# Nanobody variants against a DUF2835 domain-containing protein

The target is a DUF2835 domain-containing protein from Gammaproteobacteria.

Target sequence: MSENEYHFSLNLSAAEYMQYYQGSAQSVVVTTYQGLRVKFPASALRPYVSEGGVHGQFVLLTDANNKMRDLRRI

Starting nanobody, numbered sequentially rather than by an antibody scheme: QVQLVESGGGSVQAGGSLRLSCAASGQTSRIEESGWFRQAPGKEREGVAALVIGRGKTYYADSVKGRFTVSLDNAKNTVYLQMNSLKPEDTALYYCAAEEYVIVDVYSPEDYEYWGQGTQVTVSA

Computed backbone of the complex, before any changes:
Amino acid sequence: MSENEYHFSLNLSAAEYMQYYQGSAQSVVVTTYQGLRVKFPASALRPYVSEGGVHGQFVLLTDANNKMRDLRRI
Amino acid sequence: QVQLVESGGGSVQAGGSLRLSCAASGQTSRIEESGWFRQAPGKEREGVAALVIGRGKTYYADSVKGRFTVSLDNAKNTVYLQMNSLKPEDTALYYCAAEEYVIVDVYSPEDYEYWGQGTQVTVSA
Repeated sequence: MSENEYHFSLNLSAAEYMQYYQGSAQSVVVTTYQGLRVKFPASALRPYVSEGGVHGQFVLLTDANNKMRDLRRI
Repeated sequence: QVQLVESGGGSVQAGGSLRLSCAASGQTSRIEESGWFRQAPGKEREGVAALVIGRGKTYYADSVKGRFTVSLDNAKNTVYLQMNSLKPEDTALYYCAAEEYVIVDVYSPEDYEYWGQGTQVTVSA
């Protein structure tokens, strides 16, 4: 069962996303609407990549130990 | 830059208590998450506890839940790990770590940028 939700928006161009995809860190940093800076694996964004990059509003769901359960576009 | 210095380690008999300190200096206002890790000889470094500073949320490994408590003294820029009911299997080198981001999948050493040098905890049977 999910314990935490992190709500954020992304507006990454294709070039910007490719830097994460090709980068050694392989993590994306976002700022939630409440101002928290959150780091999560860039691979979680793969289903949402289009020719224009990665765009939209997202919710990241984690369990009580802050382990990822799901990332959804809303 | 952030520098972390641990202290408070030592030897104690099983059932005893110790309090570890992690004093932070430098650009500490940007730190969002602090964590404690430990490494026993011949084993991988493992996460023990974490604190999300802005939200005050704490996380603990199952092996230490109910026995260990992490807390923060903002005035001193110091994070504490109170360790109660210590067991011989808690013997390890304890590290504090810090990161500018809230980390999804806490307890992973790869997610923390800043590290202390470690303080030894030895628990005798």

All structures and outcomes here are computed predictions, not measurements.

## 1. D105V

The starting design is the first baseline, and D105V alters its CDR3. Asp105 lies against target Lys67, shares a backbone hydrogen bond with Asn66 and also bonds to the backbone of Met68.

The variant ranks worse and is dropped. It has no reliable pose, so any reason is tentative, but a branched, nonpolar valine may be a poor match for this polar stretch of target loop.

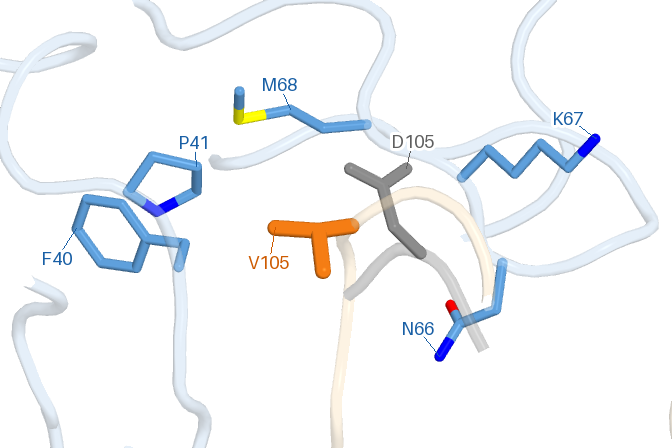
D105V with the old side chain in gray, the new one in orange and target residues, including Asn66, Lys67 and Met68, in blue. The close-ups each come from a single predicted structure, whose polar contacts are dashed; the text goes by what most predictions agree on, which may be fewer bonds.

## 2. V104T and D105S

D105S shortens the same aspartate, while V104T changes its CDR3 neighbor. Val104 pairs its backbone with target Lys39 and rests its side chain among Phe40, Leu60, Thr62 and Met68.

The result is a predicted loss, and the baseline stays. The complex is too uncertain to read. Threonine would bring a hydroxyl into a mostly hydrophobic patch and serine removes a charge; either could be responsible.

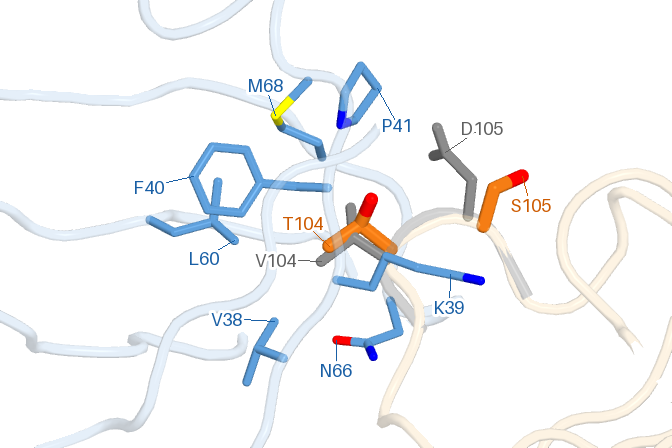
V104T and D105S with target Lys39, Phe40, Leu60, Asn66 and Met68.

## 3. G54S and V102I

Gly54, in CDR2, has no consistent contact with the target. Val102, in CDR3, touches target Tyr6 and Val38 and forms backbone hydrogen bonds with Arg37 and Lys39, pairing with that strand.

This variant ranks far better and becomes the baseline. Ile102 keeps the strand pairing and sits against target Leu36 and Val38, while Ser54 only grazes Leu36. Binder Asp105 loses its bond to the Met68 backbone, which therefore seems dispensable. Isoleucine may cover the hydrophobic face of the strand more fully, although the gain belongs to both mutations together.

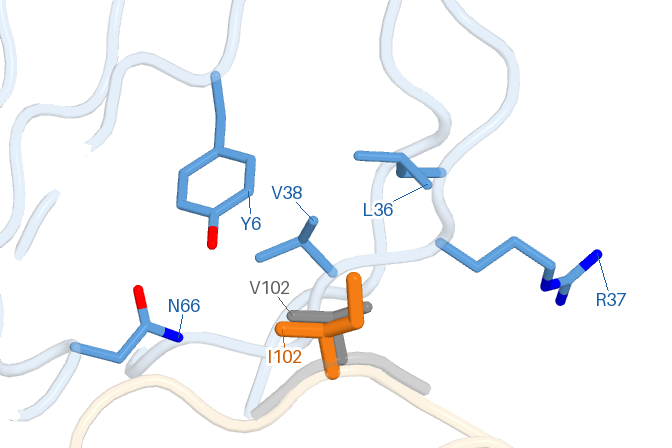
V102I beside target Tyr6, Leu36, Arg37 and Val38.

## 4. V106T

Val106, in CDR3, only brushes target Asn65 and Asn66. V106T adds a hydroxyl while keeping a similar shape.

The ranking is essentially unchanged, so valine stays. Thr106 makes no lasting contact, and binder Val104 picks up target Leu60. Position 106 probably lies too far out for this swap to matter.

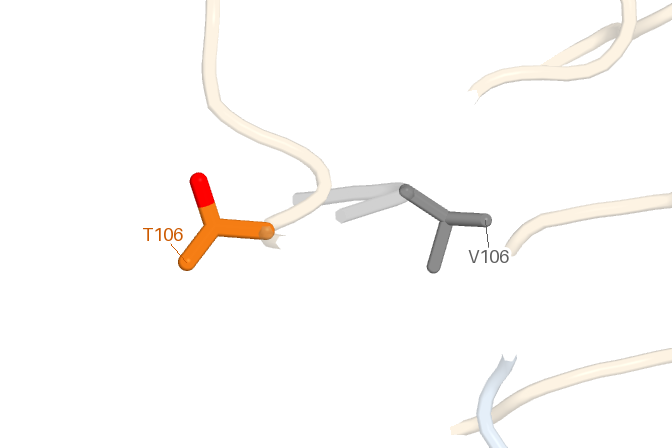
V106T with the old binder laid onto the new pose and no target residue near enough to draw.

## 5. Y101E

Y101E puts an acid in place of the CDR3 tyrosine that lies across target Val29, Arg37 and Lys39.

A large predicted loss follows, and the mutation is discarded. Glu101 touches the same residues and even forms a salt bridge with Arg37. The likely lesson is that a broad ring, covering valine and the aliphatic stems of arginine and lysine, is worth more here than an opposite charge.

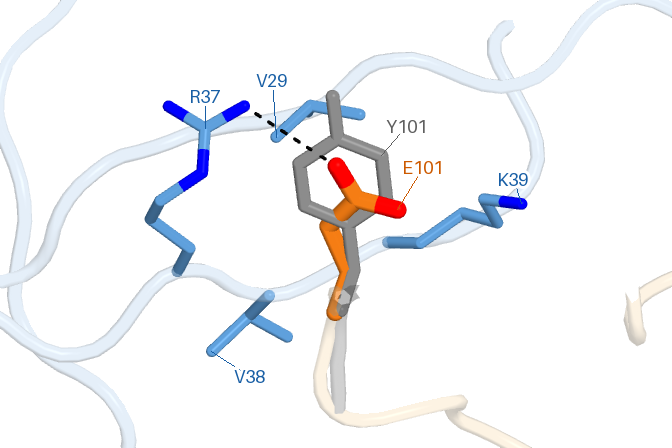
Y101E beside target Val29, Arg37 and Lys39.

## 6. V104D

In the current baseline, Val104 contacts target Phe40 and Met68 and pairs its backbone with Lys39. V104D gives this position a charge.

The variant ranks far worse and is set aside. No dependable pose emerges. Burying a carboxylate against hydrophobic side chains would strip its water without compensation, a plausible cause that also fits the earlier loss involving threonine.

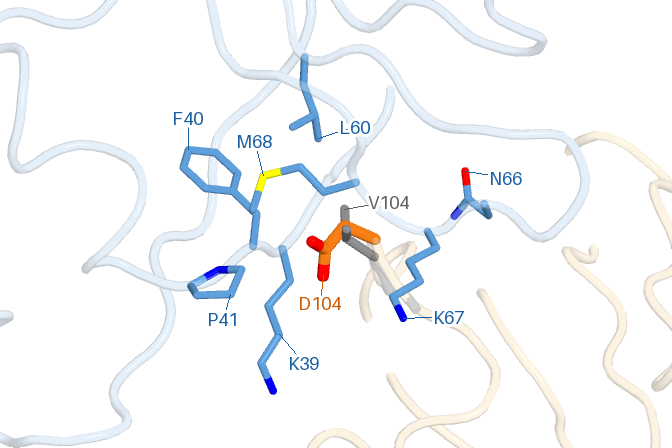
V104D with target Lys39, Phe40, Leu60 and Met68.

## 7. E99N and I102V

E99N neutralizes a CDR3 glutamate that forms a salt bridge with target Lys39. I102V restores the original valine where isoleucine meets target Leu36 and Val38.

Together they rank worse, and neither is kept. Asn99 has no stable contact, and Val102 retains Leu36 and the strand pairing but loses Val38. On the binder, Glu32 now reaches Leu36, Glu100 bridges to Arg37, and Asp111 trades its backbone hydrogen bond to Lys39 for a salt bridge. These additions apparently do not offset the lost charge, the smaller side chain, or both.

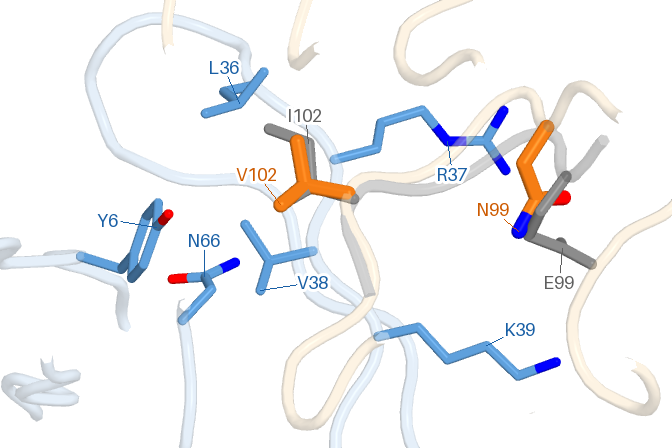
I102V and E99N with target Leu36, Arg37, Val38 and Lys39.

## 8. Y59Q and Y101D

This variant replaces two tyrosines. Tyr59, in CDR2, covers the target loop at Ala64, Asn65 and Asn66, while Tyr101 spans target Val29, Arg37 and Lys39.

The predicted loss is large, leaving the baseline in place. Gln59 reaches only Asn65, and Asp101 gains a salt bridge to Arg37 but leaves Val29. Binder Val104 and Asp111 settle against Lys39, while Asp105 loses its backbone bond to Asn66. Both smaller side chains cover less of the target, so both may contribute.

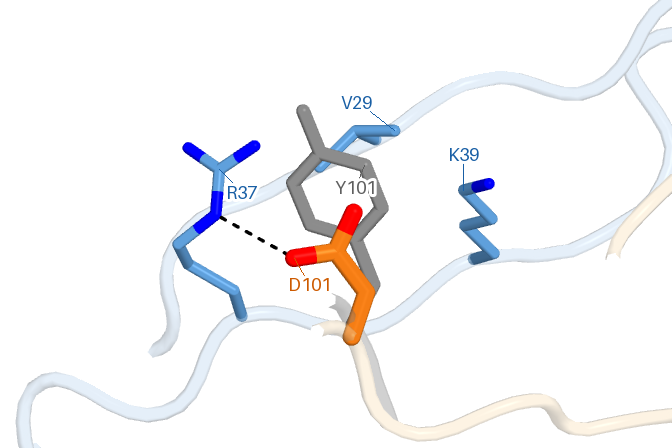
Y101D beside target Val29, Arg37 and Lys39.

## 9. I102Q and D105E

I102Q makes the side chain facing target Leu36 and Val38 polar. D105E lengthens the acid whose backbone bonds to target Asn66.

The pair ranks far worse and is dropped, with no trustworthy pose to inspect. Glutamine lacks both the hydrophobicity and the strand-favoring β-branch of isoleucine, which makes it a reasonable suspect, but its effect is not isolated.

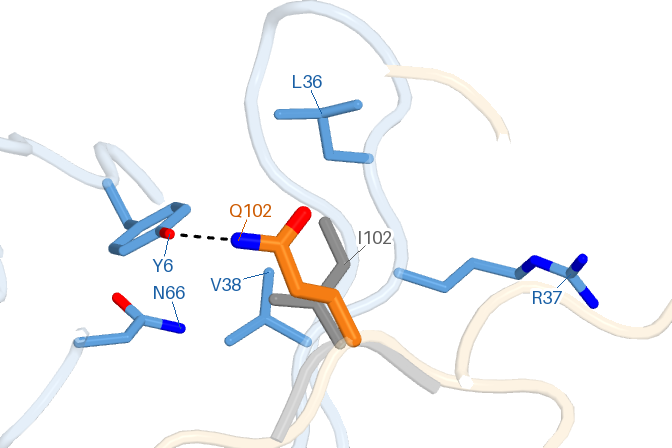
I102Q with target Tyr6, Leu36, Arg37 and Val38.

## 10. Y101M and I102Y

Y101M removes the ring over target Val29, Arg37 and Lys39. I102Y introduces one next door, where isoleucine contacts target Leu36 and Val38.

Neither is carried forward, as the variant shows a large predicted loss and its placement is uncertain. Adjacent side chains in a strand point to opposite faces, so a ring at 102 is unlikely to replace one at 101, and it may crowd its own site.

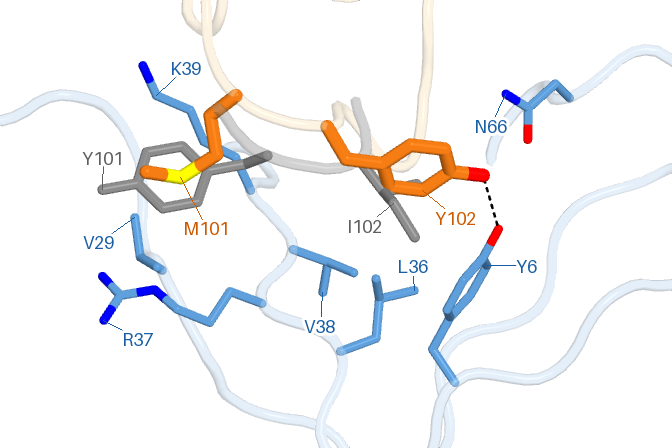
I102Y and Y101M with target Val29, Leu36, Arg37, Val38 and Lys39.

## 11. Y101W and D105E

Y101W enlarges the ring that lies on target Val29, Arg37 and Lys39. D105E again extends the residue paired with the backbone of target Asn66.

This combination ranks worse, and the baseline holds. Trp101 keeps the tyrosine's contacts and adds Val38. Glu105 keeps the Asn66 bond, touches Lys67 and bonds to the Met68 backbone, while binder Asp111 leans on Lys39. The added contacts do not explain the loss, though its smaller size compared with Y101E is consistent with a preference for an aromatic at 101.

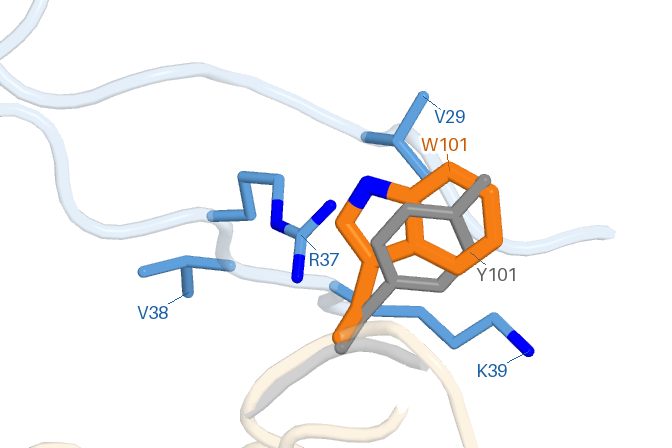
Y101W beside target Val29, Arg37, Val38 and Lys39.

## 12. R55W and Y101M

Arg55, in CDR2, hydrogen-bonds to target Tyr6 and touches Leu36. R55W replaces it, and Y101M again changes the tyrosine over target Val29, Arg37 and Lys39.

The variant ranks far worse and is not kept. The prediction yields no firm pose. Flexible methionine may be a poor substitute for the flat ring, but the bulk and lost charge at 55 could matter as well.

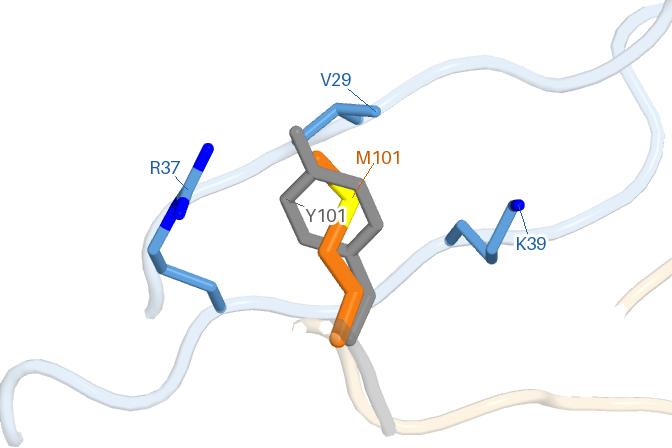
Y101M beside target Val29, Arg37 and Lys39.

## 13. V52M

V52M puts a longer side chain at a CDR2 position where valine makes no regular contact with the target.

It brings a predicted gain, and Met52 joins the baseline. The methionine lightly touches target Tyr6 and Asn66. Elsewhere, binder Glu100 gains a salt bridge to Arg37 and Val104 loses its backbone bond to Lys39. Methionine may fill spare room at the edge of the interface or support the loops, though such faint contacts leave the cause open.

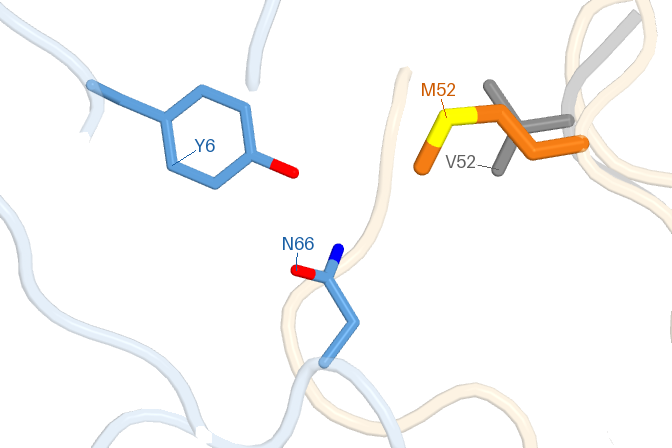
V52M with target Tyr6 and Asn66.

## 14. I102L

I102L moves the branch point of the side chain without changing its size. Ile102 contacts target Leu36 and Val38, with its backbone bonded to Arg37 and Lys39.

The predicted loss is large, so isoleucine stays. Leu102 preserves the pairing and the Val38 contact but touches Tyr6 instead of Leu36. Binder Val104 regains its bond to Lys39, Asp111 bonds to target Ser27, and Tyr107 leaves Asn65. Hydrophobicity alone seems insufficient: β-branching may help hold the strand and fit this surface.

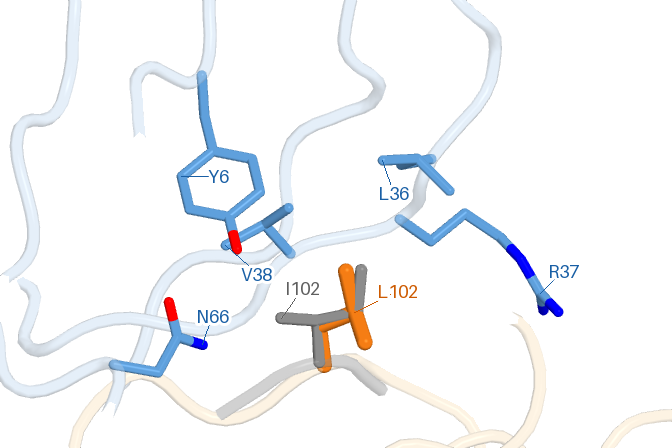
I102L beside target Tyr6, Leu36, Arg37 and Val38.

## 15. Y59V and I102E

Y59V shrinks the residue covering target Ala64, Asn65 and Asn66. I102E places a charge where isoleucine meets target Leu36 and Val38.

The variant ranks far worse and is discarded. Val59 retains only Asn65. Glu102 keeps the strand pairing, touches Leu36 and hydrogen-bonds to Tyr6, but loses Val38. Binder Met52, Arg55 and Val104 gain contacts with Asn66, Asn4 and Lys39 respectively, while Tyr107 loses Asn65. Reduced loop coverage and an acid on a hydrophobic surface are both plausible costs.

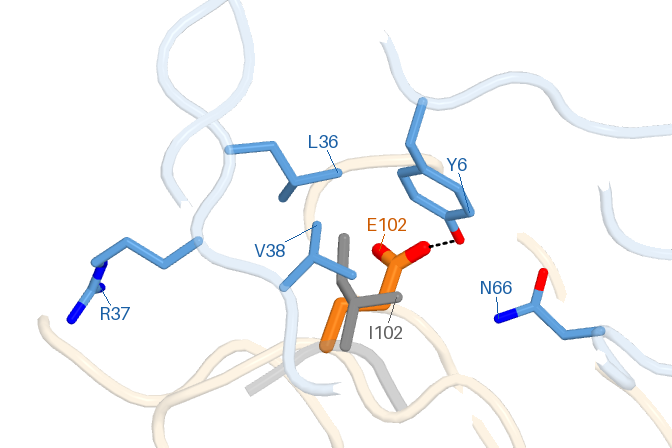
I102E beside target Tyr6, Leu36, Arg37 and Val38.

## 16. I102V and D111S

I102V again trims the side chain on target Leu36 and Val38. D111S changes a CDR3 aspartate that has a backbone hydrogen bond to target Lys39.

With a predicted loss, both are left behind. Val102 stays paired to the strand and contacts Tyr6 and Val38, but not Leu36. Ser111 just skims Lys39, and binder Val104 loses Met68. Both returns to valine fit a preference for isoleucine, but each also removes an acid near Lys39, so neither isolates it.

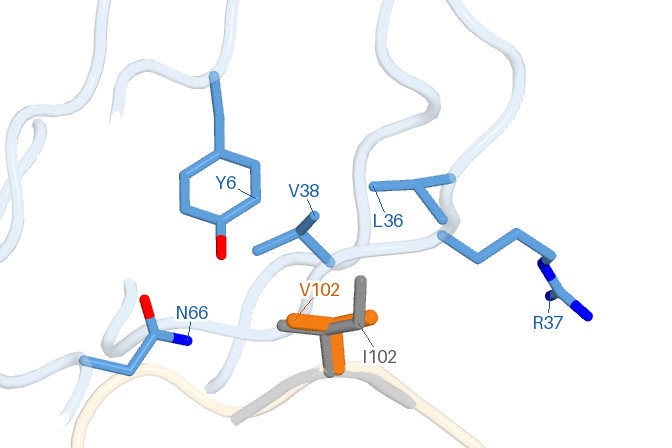
I102V beside target Tyr6, Leu36, Arg37 and Val38.

## 17. R55L

In this baseline, Arg55 makes only glancing contact with target Leu36. R55L makes this CDR2 position hydrophobic.

The variant ranks far worse, and arginine is retained. Leu55 lightly touches target Tyr6 and Leu36, binder Met52 settles on Asn66, and Val104 regains its bond to Lys39. These contacts do not account for the loss. Since the variant carrying Trp55 also loses heavily, the position may need a charged or polar side chain.

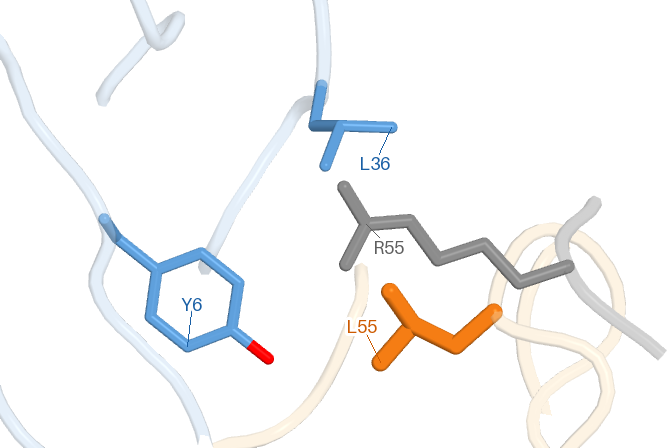
R55L with target Tyr6 and Leu36.

## 18. E100Q and Y107F

Both mutations are in CDR3. E100Q neutralizes a glutamate that lies against target Arg37 and forms a salt bridge with it. Y107F removes the hydroxyl from a tyrosine resting on target Asn65.

The pair ranks better and becomes the baseline. Gln100 and Phe107 each keep only a light touch on the same partner, so the contacts do not explain the gain, and neither mutation can take the credit alone. The salt bridge from position 100 appears unnecessary.

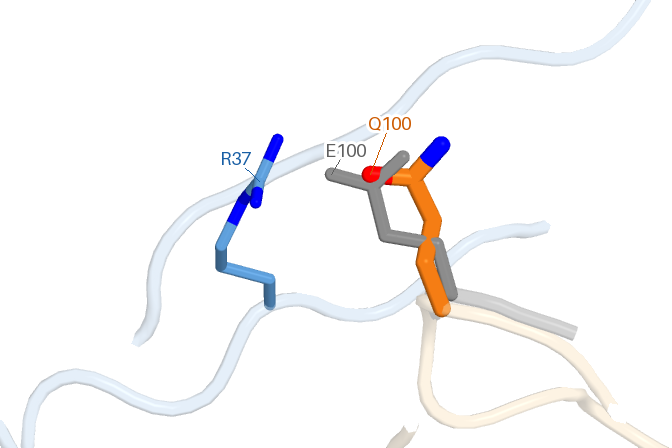
E100Q beside target Arg37.

## The resulting design

The best design carries V52M, G54S, E100Q, V102I and Y107F. It ranks far better than the start and has a confidently predicted interface.

Final sequence: QVQLVESGGGSVQAGGSLRLSCAASGQTSRIEESGWFRQAPGKEREGVAALMISRGKTYYADSVKGRFTVSLDNAKNTVYLQMNSLKPEDTALYYCAAEQYIIVDVFSPEDYEYWGQGTQVTVSA

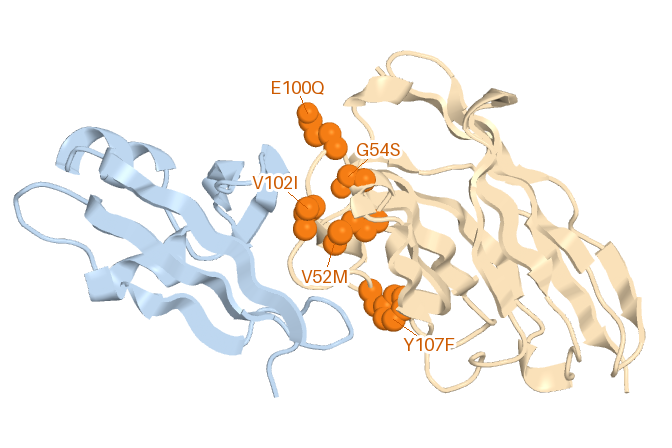
The whole final complex, with the target in pale blue, the binder in pale orange and side chains that differ from the start as orange spheres.

## What this target wants from a binder

The predictions favor a CDR3 that pairs its backbone with the target strand at Arg37 and Lys39, then bonds to the loop at Asn66 through binder Ile103 and Asp105. Position 101 does best as tyrosine, covering target Val29, Arg37 and Lys39. Position 102 favors a β-branched hydrophobe, apparently isoleucine, against target Tyr6, Leu36 and Val38. Position 104 favors nonpolar valine against target Phe40 and Met68, and aspartate remains the preferred residue at 105.

Around this core, the predictions support Met52 and Arg55 in CDR2, despite their sparse contacts. Tyr59 over the target's Ala64–Asn66 loop, and Glu99 and Asp111 near target Lys39, also look worth keeping, although each changes only alongside another mutation. Likewise, Ser54, Gln100 and Phe107 have support only as members of pairs.

The clearest things to avoid are an acid at 101 or 104, leucine at 55 or 102, and valine at 105. An extra salt bridge or contact does not by itself bring a predicted gain; side-chain shape and hydrophobic fit along the paired strand appear to count for more.